The target is an acylphosphatase from Chloroflexota.

Target sequence: MKQVRVKVLLEGRVQGVSMRYYTQRQASEVGVGGFVRNLSDGRVEAVFEGPQDKVDAMLEWCKTGAPSARIDSIALRYEEPEGRFTGFNVRY

Starting nanobody (both chains are numbered sequentially): QVQLQESGGGLVQAGGSLRLSCAASGRTSIIAASGWFRQAPGKEREFVAAIILFLGTTKYVDSVKGRFTISRDNSKNTVYLEMNSLKPEDTAVYYCGARKSTEGPLSLLGDYDYWGQGTQVTVSS

Predicted starting complex, target first:
């Protein structure tokens, strides 16, 4: 399975709704590396790296996100995989 | 490495229809959005339509709204442009572009990372 890396920017009601917790949980269950963090402008940033099918599953999940989230916008940028994540972490 | 191949161009009478295809090959997993641009003789390449592959979100230049429809089939790595109610001013070489990012306007020619060789559309009056 081809390895991919994608940076995702989420806008909407995405901070203060446990989005980082649910993203980490989902990424761990799916089996992708990377991280998620809040940005100072109110967005959530996530990076997913792994097999294409698993990264695609995370992207699909991002359409709904955490139970209390409202996802108004998703921006994507594909990047070269680095192969350096040892799991999925929350960053602060 | 992404390769794009347009097809479906040709000669059609005004009021007619054509369907363009853009088939992607190579590292297609890194394509976030695809678009169609066109260039008439003596003019700059101009935006026609774009689609975010993952979301299905579309954008069109005003002059084609209601007449053209962009769509995709992700299982075939192919993007389509259905062109209806064609006018002589739609005559151009149509180029398919692909980009790795959805950030910024989808209409910006400089944000497209990969291009096809183009297909000619000629609309006769």

All structures and binding effects described here are computed predictions rather than experimental measurements.

The starting nanobody is the first template, the best design so far. Its Phe54 (CDR2) packs against target Leu59, Glu60, Lys63, Ile74 and Leu76. In CDR3, Ser101 and Thr102 hydrogen-bond to the backbone of target Leu76, and Ser101 also touches Arg77. What do Phe54His, Ser101Gly and Thr102Asp do together?

Prediction: The calculation strongly disfavors them. Asp102 keeps the backbone bonds, but His54 retains only target Leu76, Gly101 hardly makes contact, and binder Glu103 loses its salt bridge to target Arg77. Lost packing is a likely cause.

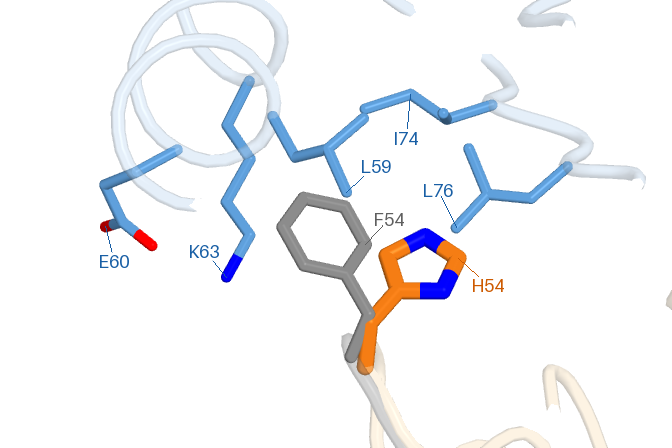
Phe54His, with the old side chain gray, the new one orange, and target Leu59, Glu60, Lys63, Ile74 and Leu76 blue. Dashes in these pictures mark polar contacts in a single prediction; the text goes by what most predictions agree on, which may be fewer bonds.

In CDR1, Ile31 grazes Tyr78 on a target strand, while Ala32 packs against it. How does a design with Ile31Thr and Ala32Ile fare?

Prediction: It is strongly disfavored, and no reliable binding pose emerges. Branched isoleucine may not fit where alanine sits.

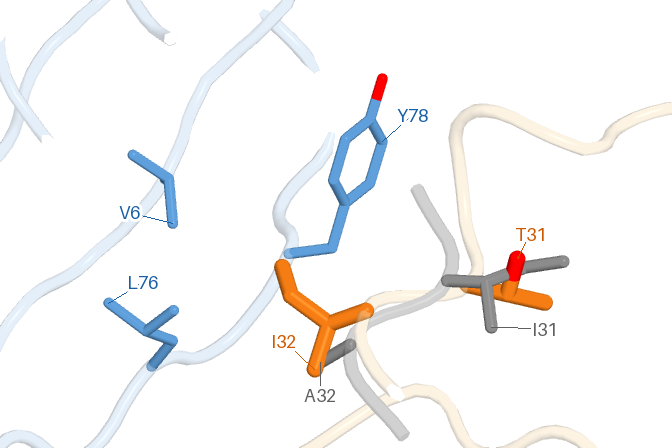
Ile31Thr and Ala32Ile near target Leu76 and Tyr78.

Binder Gly26 brushes target Lys2, Ala32 rests on Tyr78, and Leu55 (CDR2) contacts Ile74. What follows from Gly26Tyr, Ala32Phe and Leu55Ile?

Prediction: This set is heavily disfavored, and the complex cannot be modelled with confidence. Crowding at binder position 32 is again plausible, though it is never mutated alone.

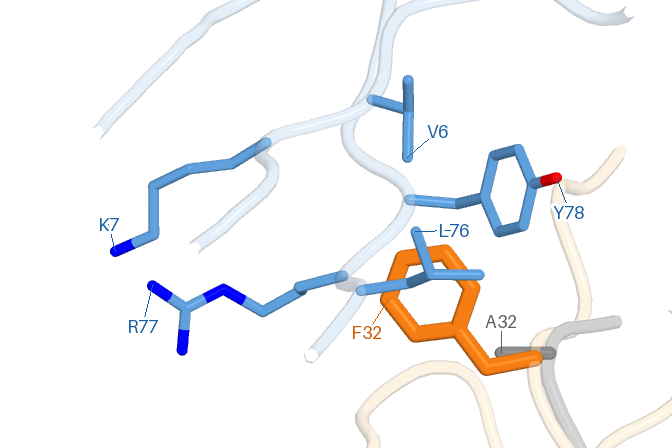
Ala32Phe laid onto the template's pose, near target Leu76, Arg77 and Tyr78.

Ile31 lies at the fringe of target Tyr78, while Ser101 and Thr102 bond to the target's strand at Leu76. What about Ile31Leu, Ser101Asp and Thr102Lys?

Prediction: The calculation strongly disfavors this design and finds no dependable pose. Burying new charges against the strand's backbone could be costly.

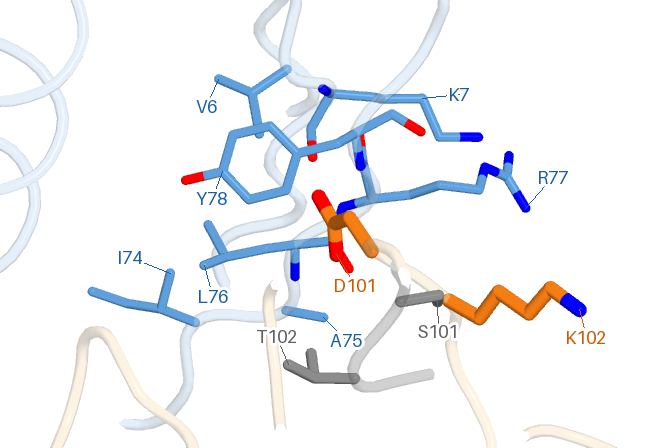
Ser101Asp and Thr102Lys laid onto the template's pose, along target Ile74 to Tyr78.

In CDR1, Ser29 touches Gln52 on a target helix, and Ile30 packs against target Tyr78. Do Ser29Thr and Ile30Val matter?

Prediction: They are neither favored nor disfavored, so the template stays. Thr29 adds target Val4, while the shorter Val30 nearly loses Tyr78, perhaps an even trade.

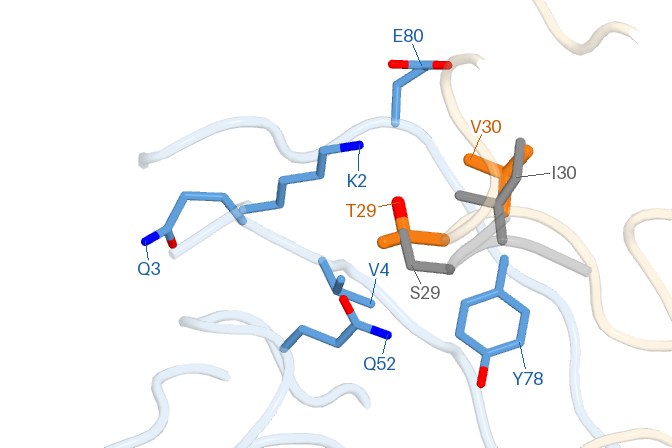
Ser29Thr and Ile30Val near target Val4, Gln52 and Tyr78.

Leu55 packs against target Ile74, and Lys100 (CDR3) forms a backbone hydrogen bond with target Tyr78. What is the effect of Leu55Phe with Lys100Arg?

Prediction: The pair is favored by the calculation and becomes the template. Phe55 spans target Lys63, Ile74 and Leu76, while neighboring Phe54 trades Lys63 for Asp56. Arg100 keeps the backbone bond but lies near the like charge of target Arg77, and some CDR1 packing is lost. The ring's broader coverage of nonpolar surface may explain the gain, although neither mutation is isolated.

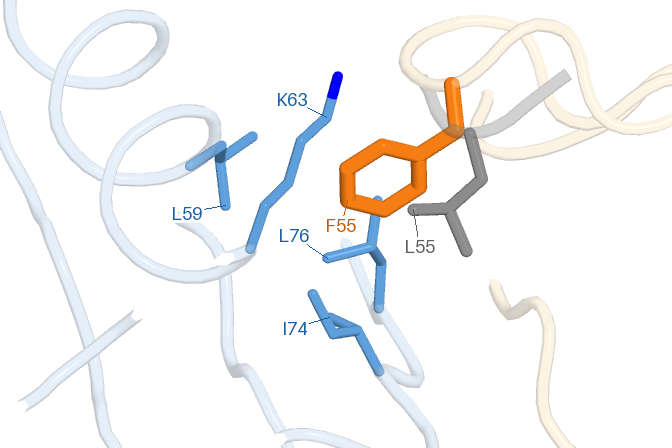
Leu55Phe among target Leu59, Lys63, Ile74 and Leu76.

Phe54 now rests on target Asp56 and Leu59, and Phe55 on Lys63, Ile74 and Leu76. How do Phe54Leu and Phe55Leu compare?

Prediction: They are disfavored. Leu54 contacts target Leu59, Lys63 and Leu76, including a backbone hydrogen bond to Lys63, while Leu55 lets go of Leu76. Flat rings probably fill the space between helix and strand better.

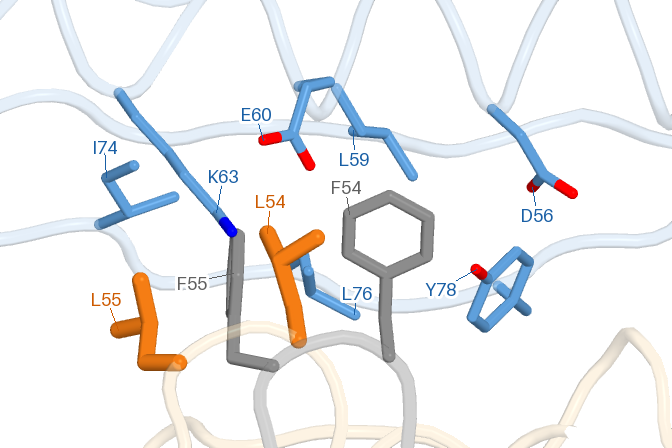
Phe54Leu and Phe55Leu near target Asp56, Leu59, Lys63, Ile74 and Leu76.

Ser29 touches target Lys2 in this template, Phe55 covers Lys63, Ile74 and Leu76, and Thr102 bonds to Leu76. What happens with Ser29Ala, Phe55Trp and Thr102Ala?

Prediction: The calculation disfavors them by a wide margin. Trp55 keeps the same partners, but Ala29 makes only faint contact. Ala102 preserves the main-chain pairing with target Leu76 but has no hydroxyl to bond with, which may contribute.

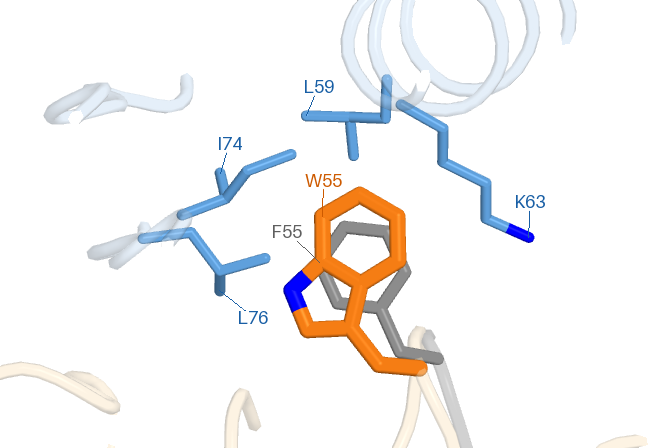
Phe55Trp beside target Lys63, Ile74 and Leu76.

Ser29 contacts target Lys2, Ser101 leans on Arg77, and Leu109 (CDR3) has no lasting partner on the target. How are Ser29Pro, Ser101Thr and Leu109Ala judged?

Prediction: They are favored, and all three enter the template. Pro29 stays on target Lys2 and Ala109 remains out of contact. Thr101 packs against target Arg77 and hydrogen-bonds to the Leu76 backbone, and binder Glu103 regains its salt bridge with Arg77. Proline and branched threonine may steady their loops, but their shares cannot be separated.

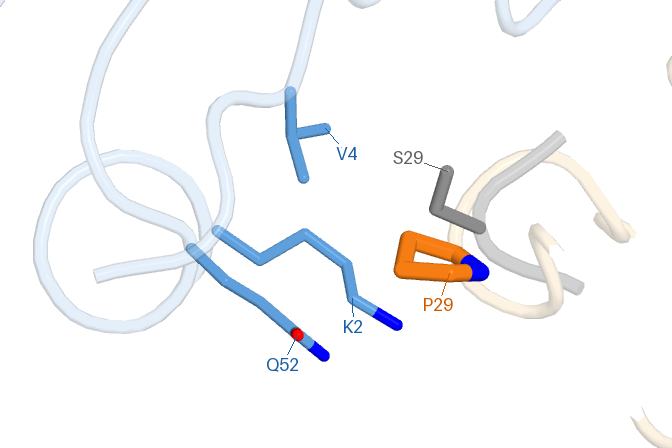
Ser29Pro near target Lys2, Val4 and Gln52.

Phe54 lies against the target helix at Asp56, Leu59 and Glu60. What does Phe54Tyr do alone?

Prediction: It is disfavored, even though Tyr54 still packs on target Asp56 and Leu59 and adds hydrogen bonds to Glu60 and the helix backbone. These may not repay the cost of stripping water from the hydroxyl.

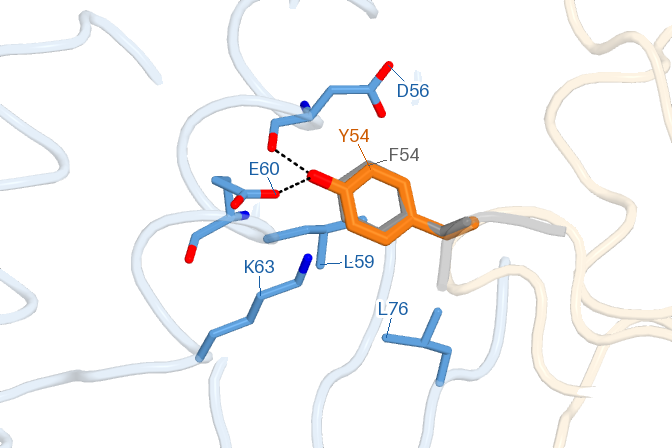
Phe54Tyr beside target Asp56, Leu59 and Glu60.

With Pro29 on target Lys2 and Phe54 on Asp56, Leu59 and Glu60, where do Pro29Tyr and Phe54Leu lead?

Prediction: The calculation disfavors the pair. Tyr29 reaches target Lys2, Val4 and Gln52, but Leu54 holds only Lys63, and binder Phe55 slips off target Leu76. The CDR2 losses seem to outweigh the wider CDR1 contact.

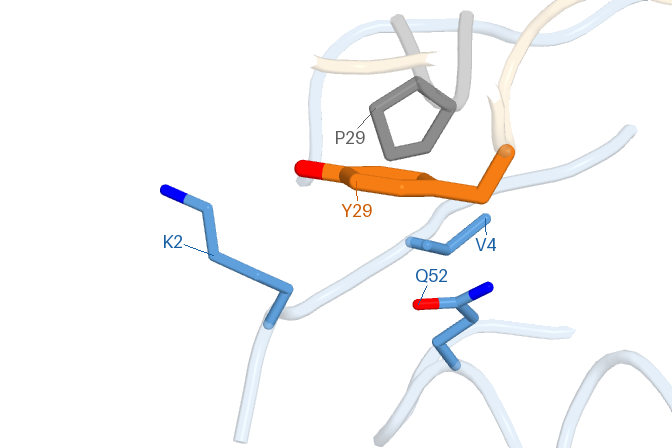
Pro29Tyr near target Lys2, Val4 and Gln52.

Ile31 makes only glancing contact with target Tyr78. Does Ile31Phe change anything?

Prediction: It is favored and joins the template. Phe31 itself still hardly meets the target, but binder Arg100 now packs against target Tyr78 and forms a salt bridge with Glu80. The benefit appears indirect, perhaps through the arrangement of the binder's loops.

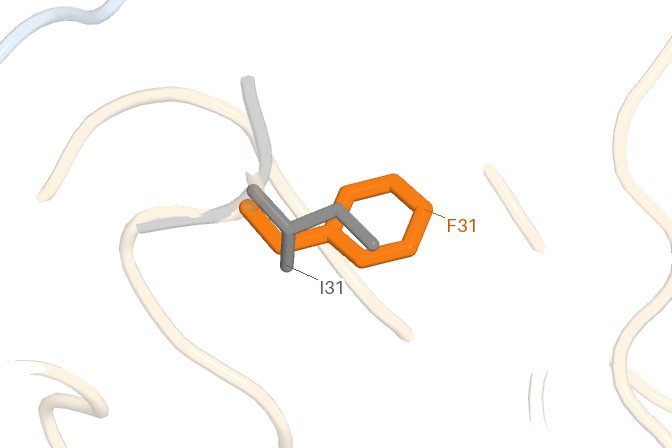
Ile31Phe, with no target residue close enough to be drawn.

Ile30 currently packs against target Lys2, Val4 and Tyr78. What comes of Ile30Phe?

Prediction: The calculation is indifferent, and Ile30 stays. Phe30 adds target Gln52, while binder Arg100 stops packing against Tyr78, so the effects may cancel.

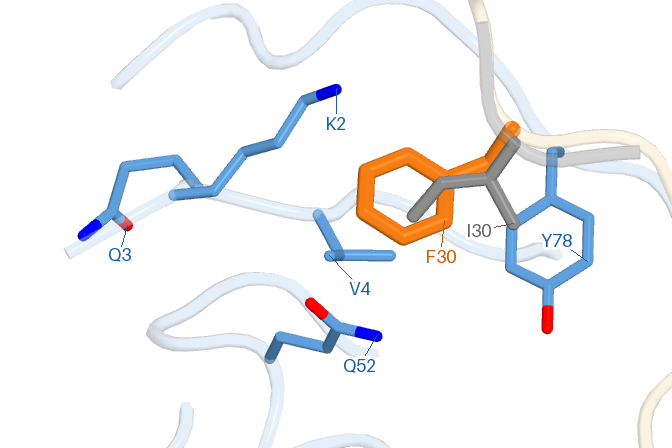
Ile30Phe among target Lys2, Val4, Gln52 and Tyr78.

Phe31 skims target Tyr78, Phe55 covers Lys63, Ile74 and Leu76, and Leu106 (CDR3) makes no consistent contact. How do Phe31Ile, Phe55Leu and Leu106Met fare?

Prediction: They are strongly disfavored. Ile31 and Met106 offer little or no contact, Leu55 only brushes target Lys63 and Ile74, and binder Arg100 loses its packing on Tyr78. Undoing two mutations from favored designs probably accounts for this.

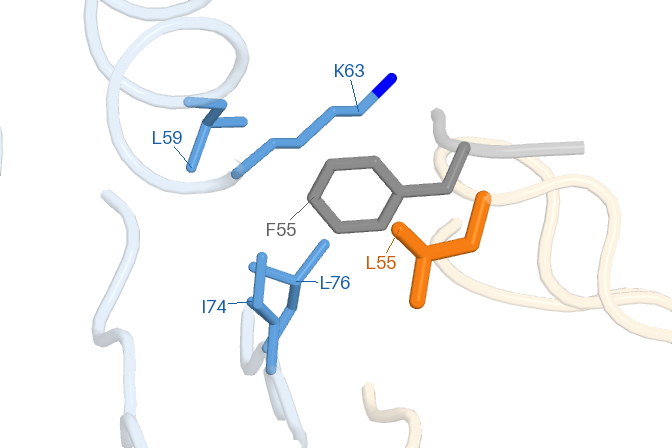
Phe55Leu near target Lys63, Ile74 and Leu76.

Phe54 sits on target Asp56 and Leu59, next to Phe55 on Lys63, Ile74 and Leu76. What results from Phe54Gly with Phe55Leu?

Prediction: This design is heavily disfavored. Leu55 extends to target Leu59 and forms a backbone hydrogen bond to Lys63, but Gly54 scarcely reaches the helix. One leucine apparently cannot replace two rings.

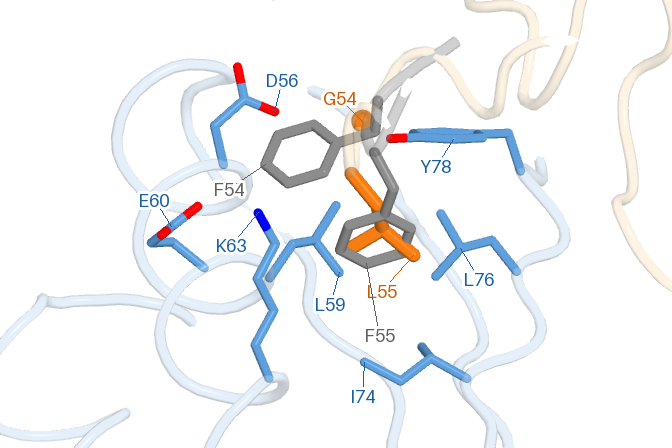
Phe54Gly and Phe55Leu near target Asp56, Leu59, Lys63, Ile74 and Leu76.

The same two phenylalanines cover the target's helix and strand, while Thr102 bonds to target Leu76. What about Phe54Tyr, Phe55Trp and Thr102Met?

Prediction: The calculation strongly disfavors them and yields no trustworthy pose. Tyr54 is already disfavored alone, and extra bulk plus the loss of threonine's hydroxyl may compound it.

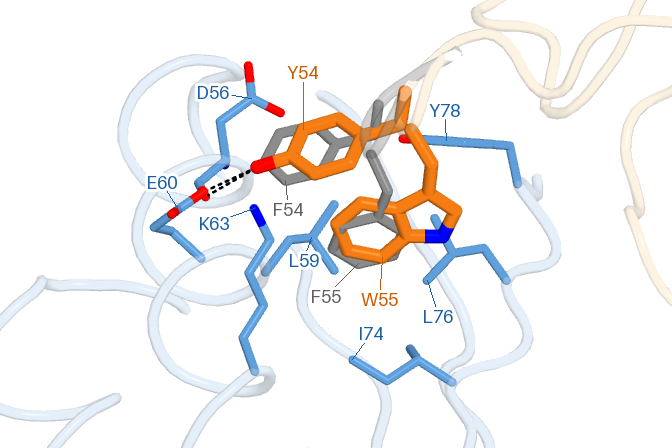
Phe54Tyr and Phe55Trp near target Asp56, Leu59, Lys63, Ile74 and Leu76.

Phe55 packs against target Lys63, Ile74 and Leu76. How does Phe55Tyr do alone?

Prediction: It comes out about level with the template, which is kept. Tyr55 preserves those contacts, adds target Leu59 and hydrogen-bonds to its backbone. That bond may just offset burying a polar group.

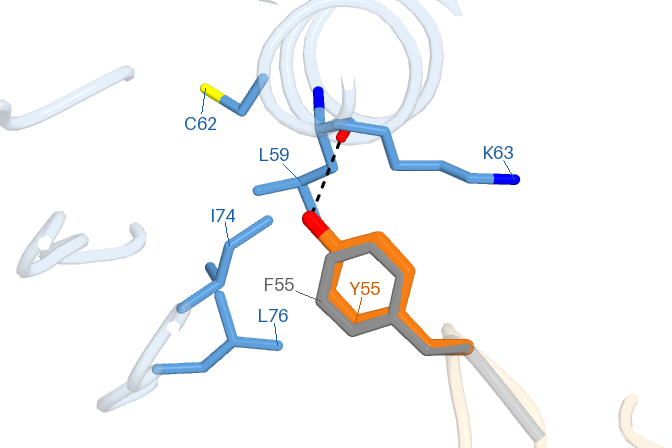
Phe55Tyr among target Leu59, Lys63, Ile74 and Leu76.

Phe31 is barely in reach of target Tyr78, and Phe54 packs against Asp56 and Leu59. What do Phe31Val and Phe54Gly do?

Prediction: They are strongly disfavored, and the nanobody adopts a different pose. Val31 pairs its backbone with target Leu76, which Gly54 only grazes. Removing both rings likely takes away support for the original orientation.

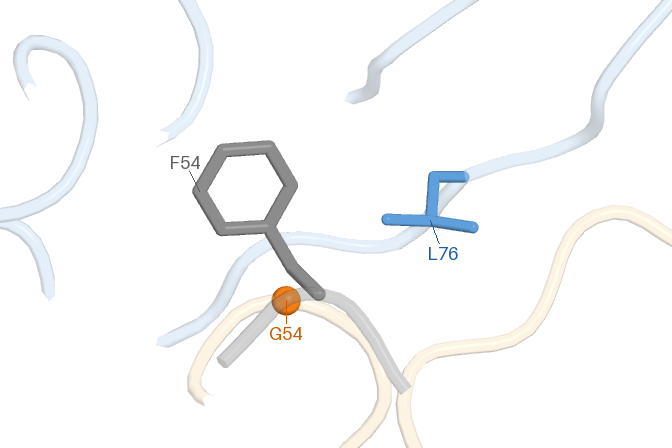
Phe54Gly near target Leu76, with the template laid onto the new pose.

The best design overall carries Ser29Pro, Ile31Phe, Leu55Phe, Lys100Arg, Ser101Thr and Leu109Ala. The calculation strongly favors it over the starting nanobody and models its interface with confidence.

Final sequence: QVQLQESGGGLVQAGGSLRLSCAASGRTPIFAASGWFRQAPGKEREFVAAIILFFGTTKYVDSVKGRFTISRDNSKNTVYLEMNSLKPEDTAVYYCGARRTTEGPLSLAGDYDYWGQGTQVTVSS

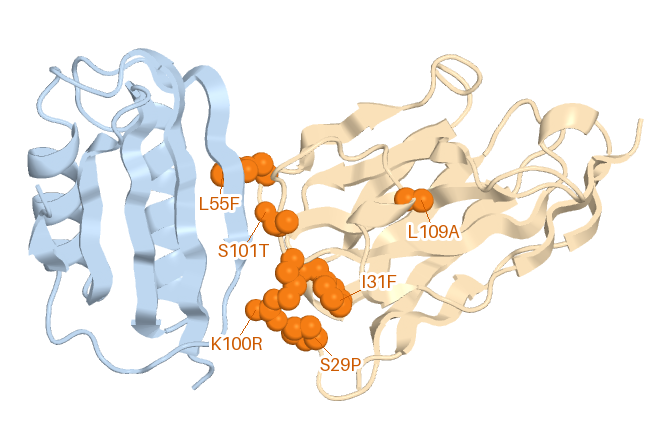
The final complex, with the target pale blue, the binder pale orange and the mutated side chains as orange spheres.

The predictions favor a binder that pairs with the target's strand and covers the surface between that strand and the helix. In CDR3, Arg100 and Thr102 bond backbone to backbone with target Tyr78 and Leu76, and small hydroxyl side chains appear to suit positions 101 and 102. Binder Arg100 and Glu103 complement the charges of target Glu80 and Arg77.

In CDR2, the predictions favor phenylalanine at 54, against target Asp56 and Leu59, and phenylalanine or tyrosine at 55, against Lys63, Ile74 and Leu76. In CDR1, they favor phenylalanine at 31, apparently for indirect support, and accept isoleucine or phenylalanine at 30, against target Lys2, Val4 and Tyr78.

Tyrosine at binder position 54 is best avoided despite its extra hydrogen bonds. Smaller residues at 54, bulk at 32, tryptophan at 55 and charges at 101 or 102 also look unpromising, though these appear only in designs with several mutations.